# Side-chain replacements in an antibody Fv against an HMA domain protein

The starting design was an antibody Fv modelled against an HMA domain-containing protein from Mycoplasmatota. Its heavy chain lay across a target helix and a neighbouring strand, while its light chain covered the adjoining loops.

Target sequence: MSTVYLRCKGIYPAGCVTAIEHVLYRQGITHFEYDVANKHAKVVFDENIVTVDQMLKKIREIGYDAEVAGLDEKDEW

Starting Fv: VH: EVQLVESGGGLVKPGGSLRLSCAASGFTYPFYLESWVRQTPEKRLEWVATIYHRGQLKYFPDSVQGRFTISRDNAKNSLYLQMNSLRAEDTAVYYCARDEPVDDRLAMASWGQGTTVTVSS VL: DIVMTQTPLSLSVTPGQPASISCKSSQSVLYNDRFNKLNWYLQKPGQSPQLLIYLASNRASGVPDRFSGSGSGTDFTLKISRVEAEDVGVYYCLQTYSSPPTFGGGTKVEIK

Structure prediction before any mutation:
């Protein structure tokens, strides 16, 4: 499992956060939560199911934009 | 489809307070924004507040910032607007509205019937 | 704040005739050179607003083909190809490009 942190760009009110949550769960992510303190969405996913590039592509396709604020790759075993 | 029903409107004096409620029922989508939008006697529509369905993000225009608060009780599937320090210009019909995905995009597609707030001496 | 200006303020239309409503924004609402964050609503007499058009040109579910939206950037148009009695009400545009989301002042459509 890997974790990516996504920051919505230029979207208000929280439409981007909600839309991203919707489409990312449809892409098969494991967990979504919004981190208020850091103003980014924490997304937990399996790299064998969906990639960050696929996430970003879909977000743009539905009329929003996000950037990677951080990426914690799968912890080493 | 979701049905939204507002309540809590009434007549209040300037400087007073009022709490509006919006009960949601029927078939609902799990990812949404909820907003309060008011319509003045002149029929102008004005956005008043928005809350993310998890309750973490809340947004207000300058006109009500510091006077109004928005909250949800997810167990009751209910949205609230607490209005304090009311002014004559707050007189309006208050609608709750829900932004739900429309073809993967949010649009304010579900609206309640409205509840009337009158602020008058 | 983005100011949304609608013209005309009112329209009186013979049934079966076309109607055209303009909405102009004080700055562009075109996102990523692709998505116009502009919706149209109809409020029929005694009812709450209902969504007609989202993203400038997409009809919401159940909205008849006689409604169409067009435009980009700052200039948007809602057209009704043949006005019917049930189309009477006040039409509003809404931008959702930036905070605060803002409505146009409304255009009242009546049958004469």
């Amino acid at each position: 499992m890997s974790t990516v942190y996504l920051r919505c760009k230029g979207i208000y009110p929280a439409g981007c956060v909600t839309a991203i949550e919707h489409v990312l769960y449809r892409q098969g992510i494991t967990h979504f939560e919004y981190d208020v303190a850091n103003k980014h969405a924490k997304v937990v996913f399996d790299e064998n199911i969906v990639t960050v590039d696929q996430m970003l592509k879909k977000i743009r396709e539905i009329g929003y934009d996000a950037e990677v604020a951080g990426l914690d790759e799968k912890d080493e075993w | 489809e979701v049905q939204l029903v507002e309540s809590g409107g009434g007549l209040v004096k300037p400087g007073g307070s009022l709490r509006l409620s919006c009960a949601a029922s029927g078939f609902t989508y799990p990812f949404y924004l909820e907003s309060w939008v008011r319509q003045t006697p002149e029929k102008r529509l004005e956005w008043v507040a928005t809350i993310y369905h998890r309750g973490q993000l809340k947004y207000f225009p300058d006109s009500v910032q510091g006077r109004f608060t928005i909250s949800r009780d997810n167990a009751k599937n209910s949205l609230y607007l607490q209005m304090n320090s009311l002014r004559a210009e707050d007189t309006a019909v208050y609608y709750c509205a829900r932004d739900e995905p429309v073809d993967d995009r949010l649009a304010m597609a579900s609206w309640g019937q409205g509840t009337t707030v009158t602020v008058s001496s | 704040d983005i100011v949304m200006t609608q013209t005309p303020l009112s329209l009186s239309v013979t049934p079966g005739q076309p109607a055209s409503i303009s909405c102009k924004s004080s700055q562009s609402v075109l996102y990523n050179d692709r998505f116009n964050k502009l919706n149209w609503y109809l409020q029929k007499p005694g009812q709450s607003p209902q969504l007609l058009i989202y993203l400038a040109s997409n009809r919401a579910s159940g909205v008849p083909d006689r409604f169409s939206g067009s435009g980009s950037g700052t200039d948007f148009t809602l057209k009704i190809s043949r006005v019917e009695a049930e189309d009477v009400g006040v039409y509003y545009c809404l931008q959702t490009y930036s905070s605060p989301p803002t409505f146009g002042g409304g255009t009242k459509v009546e049958i004469k």

Residues are numbered sequentially along each chain, without an antibody numbering scheme. The heavy-chain loops surrounded target Thr18, Glu21 and His22, and CDR-L1 rested on the target stretch from Ile62 to Asp65. All structures and binding effects here were predicted by a model, and experiments might show something different.

Each mutant was made from the best design so far, called the reference, and compared with it. Only favored replacements were carried forward.

## The heavy-chain loops and CDR-L1

Heavy-chain Tyr59Leu, in CDR-H2, was disfavored by the calculation. The tyrosine had rested against target Ala14 near the start of the helix, whereas leucine touched target Tyr12 in the preceding loop. A broad ring probably covered the helix end better than a shorter, branched side chain.

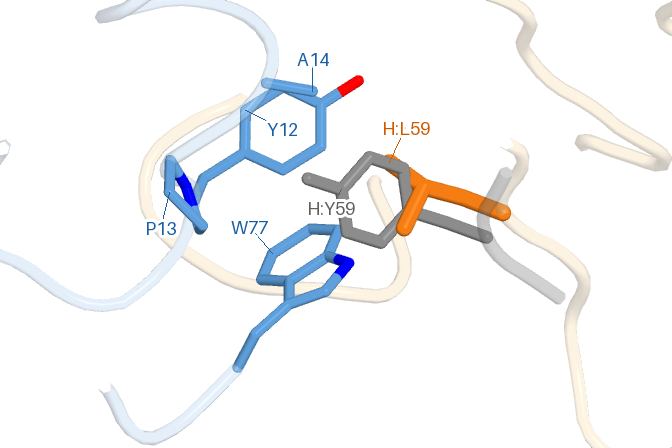
Heavy-chain Tyr59Leu is shown with the old side chain in gray, the new one in orange, and target Tyr12, Pro13, Ala14 and Trp77 in blue. Here and below, any dashes link polar atoms that lie close in one sampled model; the text goes by what most predictions agree on, which may be fewer bonds.

Heavy-chain Leu106Lys/light-chain Tyr31Ser was strongly disfavored. In the reference, the CDR-H3 leucine lay against target Gly15 and Thr18, while the CDR-L1 tyrosine covered target Gly63, Tyr64 and Asp65 and hydrogen-bonded to the backbone of target Lys9. The mutant could not be placed reliably, so its contacts were unknown. Burying a charge and removing a ring were both plausible costs.

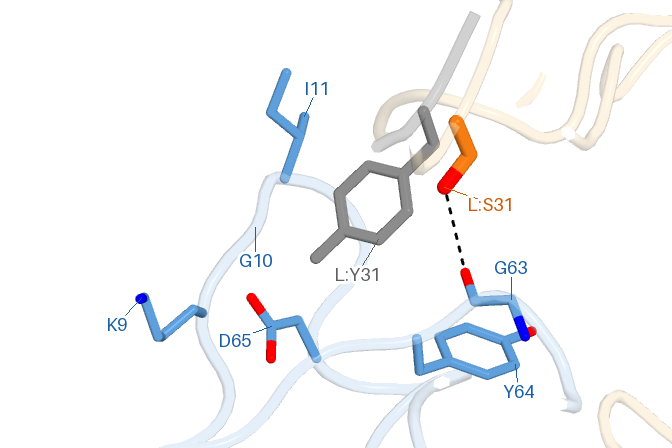
Light-chain Tyr31Ser is shown near target Lys9, Gly63, Tyr64 and Asp65.

The calculation also strongly disfavored heavy-chain His53Val/light-chain Phe35Thr. The CDR-H2 histidine had hydrogen-bonded to target Glu21, and the CDR-L1 phenylalanine had covered target Ile62 and Gly63. Valine has no polar side-chain group and threonine offers much less nonpolar surface than phenylalanine, but no dependable complex emerged and the two effects could not be separated.

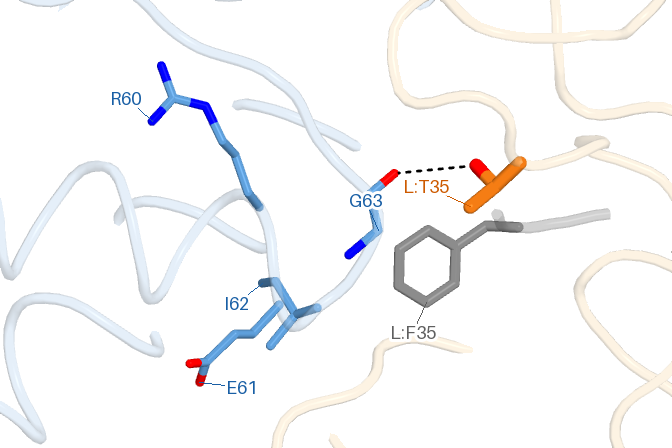
Light-chain Phe35Thr is shown beside target Arg60, Glu61, Ile62 and Gly63.

Light-chain Tyr31Arg, made alone, was disfavored. The mutant's position on the target was uncertain, so there was no evidence that arginine paired with nearby target Asp65. The result suggested that a flat ring lying over target Gly63 and Tyr64 suited this loop better than a flexible, charged chain.

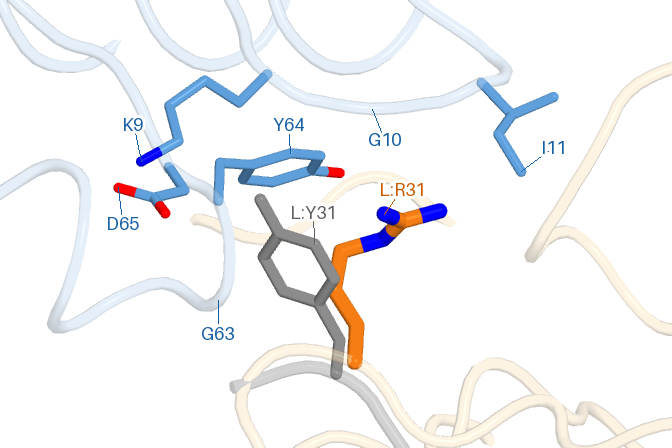
Light-chain Tyr31Arg is shown with target Lys9 to Ile11 and Gly63 to Asp65.

## CDR-H1 beside the target helix

Heavy-chain Tyr29Leu/Phe31Lys was disfavored by the calculation. The tyrosine had touched target His22, and the phenylalanine had spanned target Glu21, His22 and Tyr25. Leucine made no lasting contact, and lysine only grazed target Thr18. Elsewhere, heavy-chain Leu106 lost target Gly15, while CDR-H2 gained contacts with target Phe32 and Tyr34. Those gains apparently did not make up for the lost cover on the helix.

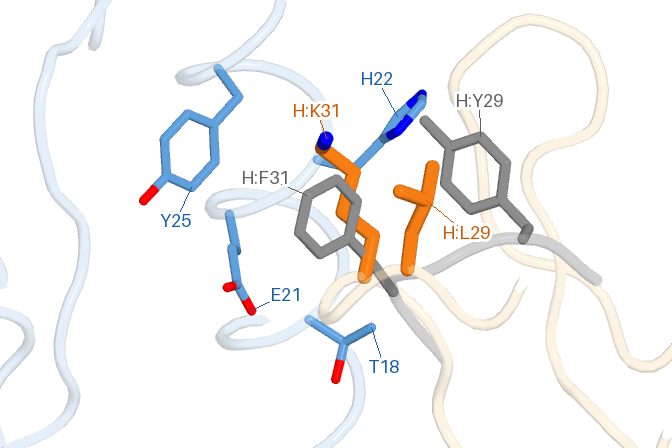
Heavy-chain Tyr29Leu/Phe31Lys is shown against target Thr18, Glu21, His22 and Tyr25.

Heavy-chain Tyr29Thr made essentially no difference, and the reference stayed. Threonine gave up the contact with target His22, just as leucine had, so that contact seemed dispensable. This pointed toward heavy-chain Phe31Lys as the likelier cost in the previous mutant, although it was never tested alone.

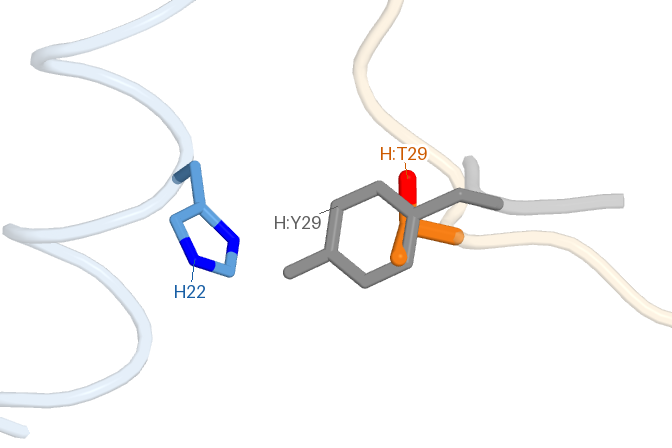
Heavy-chain Tyr29Thr is shown next to target His22.

## CDR-H3 and CDR-H2 along the helix and strand

Heavy-chain Pro101Phe, in CDR-H3, was favored by the calculation and became the reference. Proline had reached only target His22, whereas phenylalanine extended across target Thr18, Ala19 and His22. The small alanine plausibly left room for a ring to settle against the helix.

Heavy-chain Arg54 also gained a hydrogen bond to the backbone of target Phe32. The improvement came despite some losses: heavy-chain Asp104 gave up its contact with target Val23 and its salt bridge to target Lys58, and light-chain Tyr31 lost its bond to target Lys9.

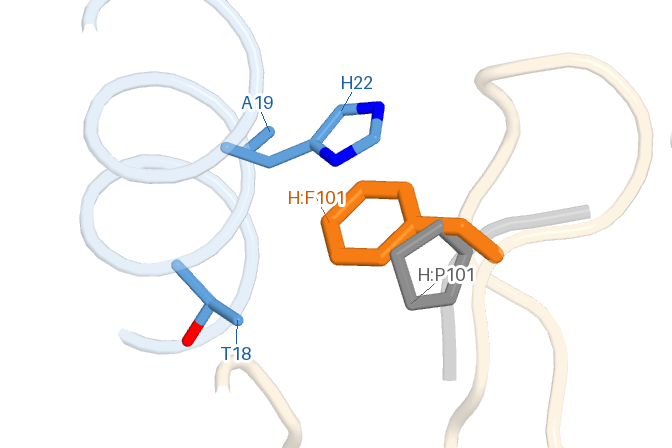
Heavy-chain Pro101Phe is shown with target Thr18, Ala19 and His22.

Heavy-chain Gln56Asn, in CDR-H2, was favored and carried forward too. Both amides hydrogen-bonded to the backbone of target Tyr34 in the strand and touched target Val36. Nearby, heavy-chain Tyr52 shifted its packing from target Thr18 to Glu21. The contacts did not clearly explain the gain, though a shorter side chain may lose less freedom in making the same bond.

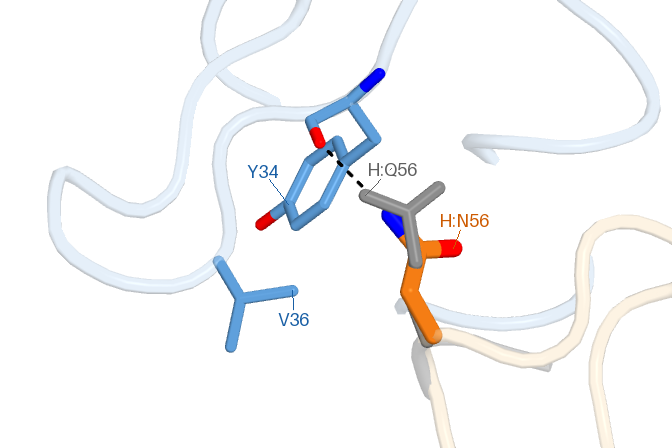
Heavy-chain Gln56Asn is shown beside target Tyr34 and Val36.

The calculation strongly disfavored heavy-chain Asp104Arg. This CDR-H3 aspartate had formed a hydrogen bond with target His22 and a salt bridge with target Arg26. Arginine kept neither and brought its own positive charge close to target Arg26, most likely turning attraction into repulsion. Heavy-chain Arg54 also lost its bond to target Phe32.

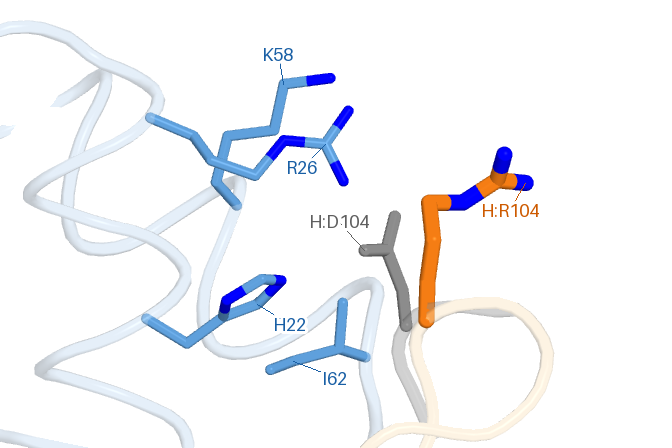
Heavy-chain Asp104Arg is shown among target His22, Arg26, Lys58 and Ile62.

Heavy-chain Leu57Glu, in CDR-H2, was disfavored. Leucine had occupied a nonpolar patch formed by target Val17, Tyr34 and Val36, but glutamate kept only the tyrosine contact. A carboxylate is costly to strip of water, and the valines presumably offered it little in return. A new contact between light-chain Ser99 and target Tyr12 did not rescue the mutant.

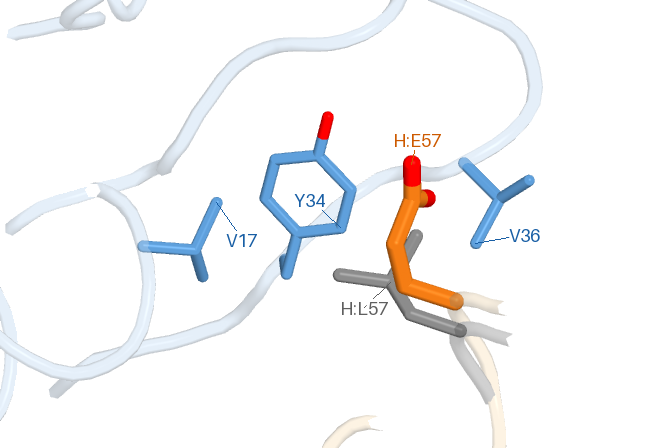
Heavy-chain Leu57Glu is shown with target Val17, Tyr34 and Val36.

Heavy-chain Asp104Tyr/light-chain Tyr31His was heavily disfavored, and the model found no trustworthy arrangement for it. The first replacement removed the charge that had paired with target Arg26. The second shrank the side chain that, in this reference, covered target Gly63 and Tyr64 and bonded to the backbones of target Lys9 and Asp65. Either or both could have been responsible.

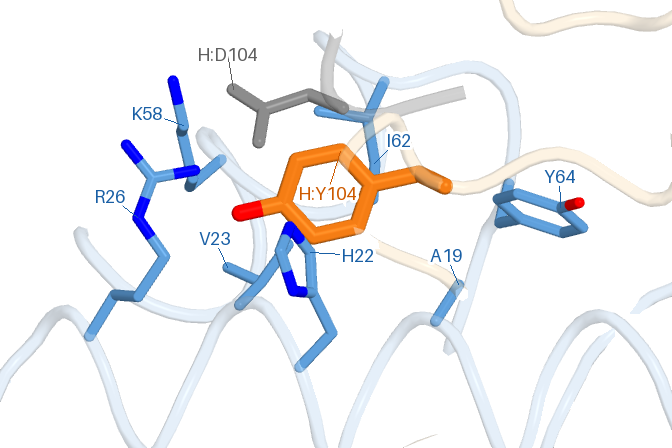
Heavy-chain Asp104Tyr is shown laid onto the reference's pose, near target His22, Arg26, Lys58 and Ile62.

Heavy-chain Tyr59Trp/Arg105Ala was favored by the calculation, and both replacements entered the reference. Tryptophan lay on target Pro13 and Ala14, as tyrosine had by then. The CDR-H3 arginine had only brushed target Glu61 and Ile62, and alanine made no persistent contact. Heavy-chain Asp104 gained packing against target Ile62, and light-chain Thr96 against target Tyr12.

Better cover of the helix end by a larger ring would fit the earlier leucine result. However, trimming a loosely engaged arginine might also have helped, so neither replacement could take the credit alone.

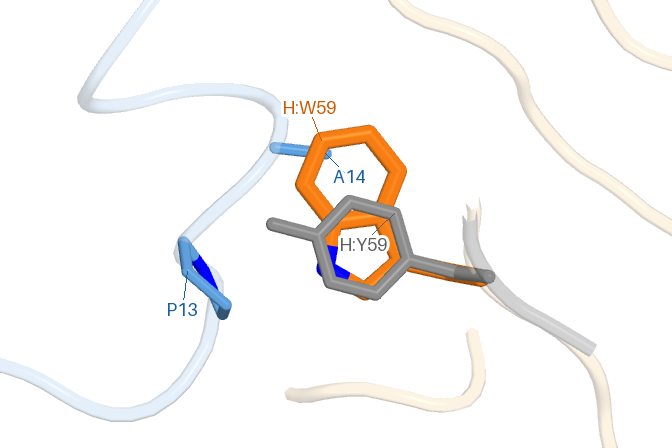
Heavy-chain Tyr59Trp is shown against target Pro13 and Ala14.

## CDR-L3 and CDR-H3

Light-chain Tyr97Leu/Ser98Gly was disfavored. Both original CDR-L3 residues had packed against target Ile11, while their replacements only skimmed the loop carrying target Ile11 and Tyr12. Light-chain Thr96 lost target Tyr12, and light-chain Ser99 lost its backbone-to-backbone hydrogen bond with target Ile11. Smaller side chains and a more flexible backbone may have loosened the whole segment.

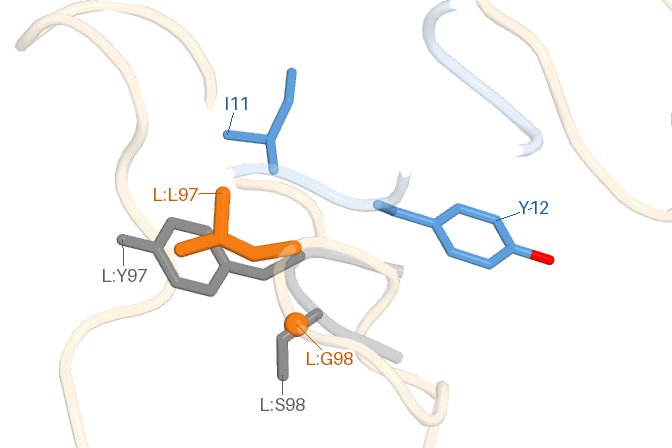
Light-chain Tyr97Leu/Ser98Gly is shown beside target Ile11 and Tyr12.

Heavy-chain Phe101Gly was strongly disfavored by the calculation. The ring's coverage of target Thr18, Ala19 and His22 dwindled to a faint touch on the histidine. Heavy-chain Asp104 also lost its interactions with target His22, Arg26 and Ile62, and new contacts from heavy-chain Val102 and light-chain Tyr31 did not compensate. Having neither phenylalanine's surface nor proline's rigidity, glycine probably failed both to cover the helix and to hold CDR-H3 in shape.

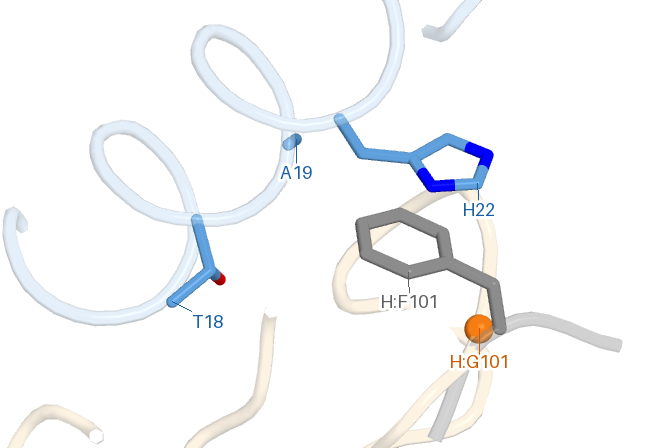
Heavy-chain Phe101Gly is shown with target Thr18, Ala19 and His22.

## The flanking loops: CDR-H1, CDR-L1 and CDR-H2

Heavy-chain Pro30Gly/Tyr32Phe came out about level with the reference and was not kept. Neither proline nor glycine engaged the target steadily, and either ring only grazed target Thr18. Heavy-chain Tyr29 lost its hydrogen bond and packing with target His22, again suggesting that this CDR-H1 contact contributed little.

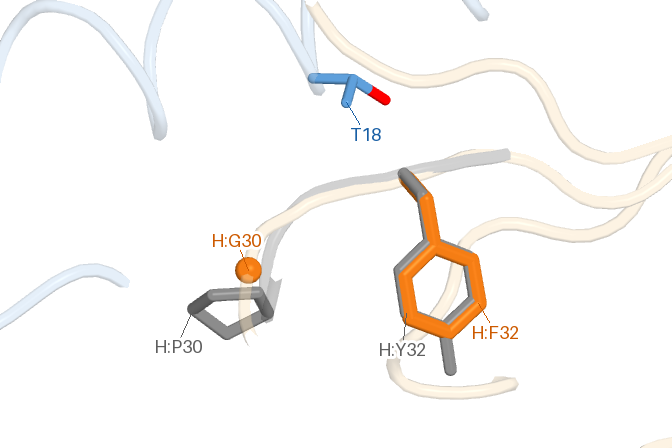
Heavy-chain Pro30Gly/Tyr32Phe is shown near target Thr18.

The calculation strongly disfavored light-chain Phe35Asp/Ser98Gly. Phenylalanine had covered target Glu61, Ile62 and Gly63, whereas aspartate scarcely reached the latter two, and glycine kept only a light touch on target Ile11 and Tyr12. Light-chain Lys37 lost its bond to the backbone of target Gly63, and packing was lost at target Val17 and Tyr12.

New bonds from light-chain Tyr31 and Arg34 to the target backbone did not offset this. An acid seemed poorly suited to a nonpolar patch beside a glutamate, but the glycine had appeared in another disfavored mutant and could have shared the blame.

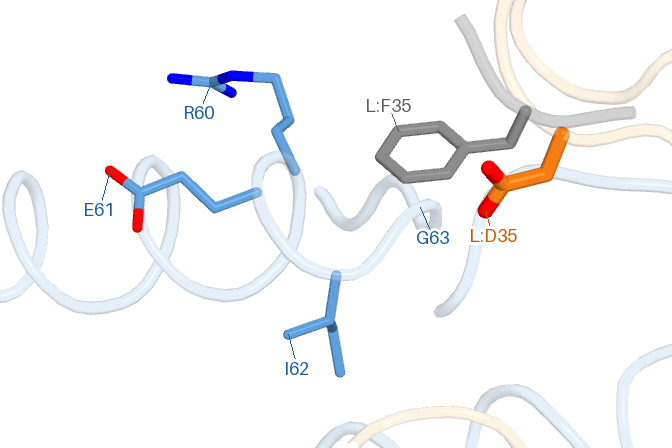
Light-chain Phe35Asp is shown with target Arg60, Glu61, Ile62 and Gly63.

Heavy-chain Leu57Phe/light-chain Tyr31Asn was disfavored by a wide margin. Phenylalanine kept target Tyr34 and Val36 but lost Val17, and neighbouring CDR-H2 residues lost contacts with target Pro13, Phe32 and Val36, as though the ring had displaced their loop. Asparagine exchanged the tyrosine's broad packing on target Gly63 to Asp65 for a hydrogen bond to the Gly63 backbone. The share of each replacement remained unresolved.

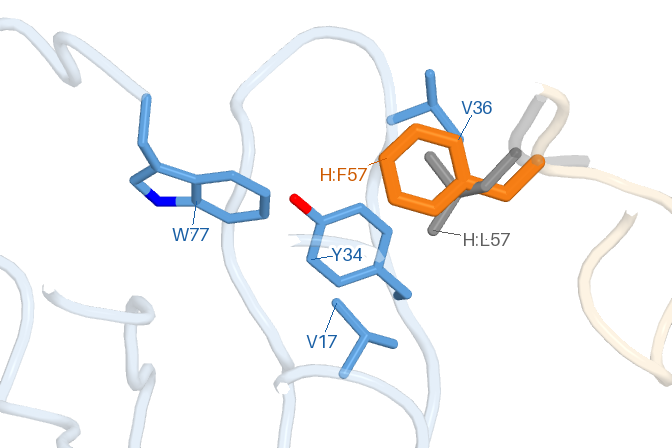
Heavy-chain Leu57Phe is shown among target Val17, Tyr34, Val36 and Trp77.

Heavy-chain Tyr32Phe alone was neither favored nor disfavored, leaving the reference in place. Both rings made only glancing contact with target Thr18, so the hydroxyl appeared to add little.

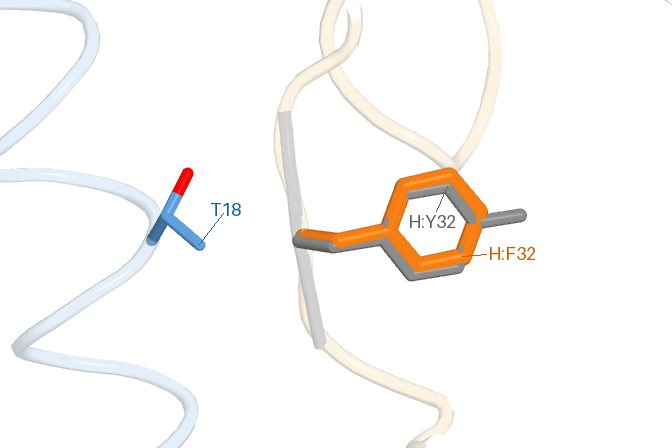
Heavy-chain Tyr32Phe is shown beside target Thr18.

## The interface as a whole

The best design carried heavy-chain Gln56Asn/Tyr59Trp/Pro101Phe/Arg105Ala with an unchanged light chain. The calculation strongly favored it over the starting design, and its interface was predicted with confidence.

Final Fv: VH: EVQLVESGGGLVKPGGSLRLSCAASGFTYPFYLESWVRQTPEKRLEWVATIYHRGNLKWFPDSVQGRFTISRDNAKNSLYLQMNSLRAEDTAVYYCARDEFVDDALAMASWGQGTTVTVSS VL: DIVMTQTPLSLSVTPGQPASISCKSSQSVLYNDRFNKLNWYLQKPGQSPQLLIYLASNRASGVPDRFSGSGSGTDFTLKISRVEAEDVGVYYCLQTYSSPPTFGGGTKVEIK

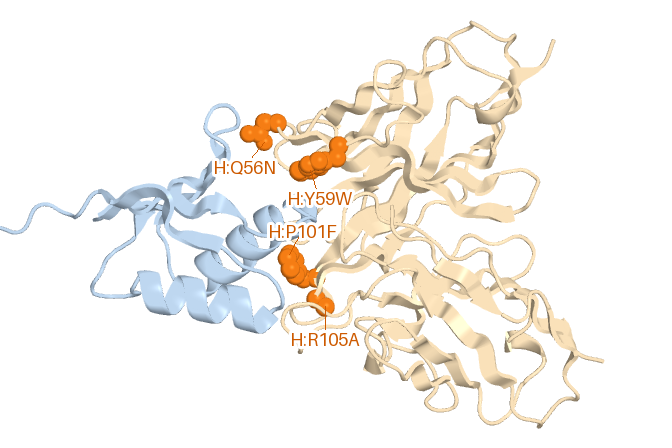
The whole final complex is shown with the target in pale blue, the binder in pale orange, and side chains that differ from the start as orange spheres.

Along the target helix, the predictions favored aromatic cover: heavy-chain Phe101 over target Thr18, Ala19 and His22, a large ring at heavy-chain position 59 over target Pro13 and Ala14, and probably heavy-chain Phe31 beside target Tyr25. They also favored acidic heavy-chain Asp104 facing target Arg26, nonpolar heavy-chain Leu57 on target Val17, Tyr34 and Val36, and the short amide of heavy-chain Asn56 next to it. The best design retained heavy-chain Tyr52, His53 and Arg54 as polar partners for target Glu21, and heavy-chain Leu106 against target Gly15 and Thr18, though none was tested alone.

On the light chain, the predictions favored keeping Tyr31 over target Gly63 to Asp65. Evidence from paired replacements also supported light-chain Phe35 on target Ile62 and an intact CDR-L3 against target Ile11 and Tyr12. Heavy-chain positions 29, 30 and 32 appeared more tolerant. The predictions argued against a positive charge facing target Arg26, charged side chains on the nonpolar patches, glycine at heavy-chain position 101, and trading well-packed rings for small polar groups.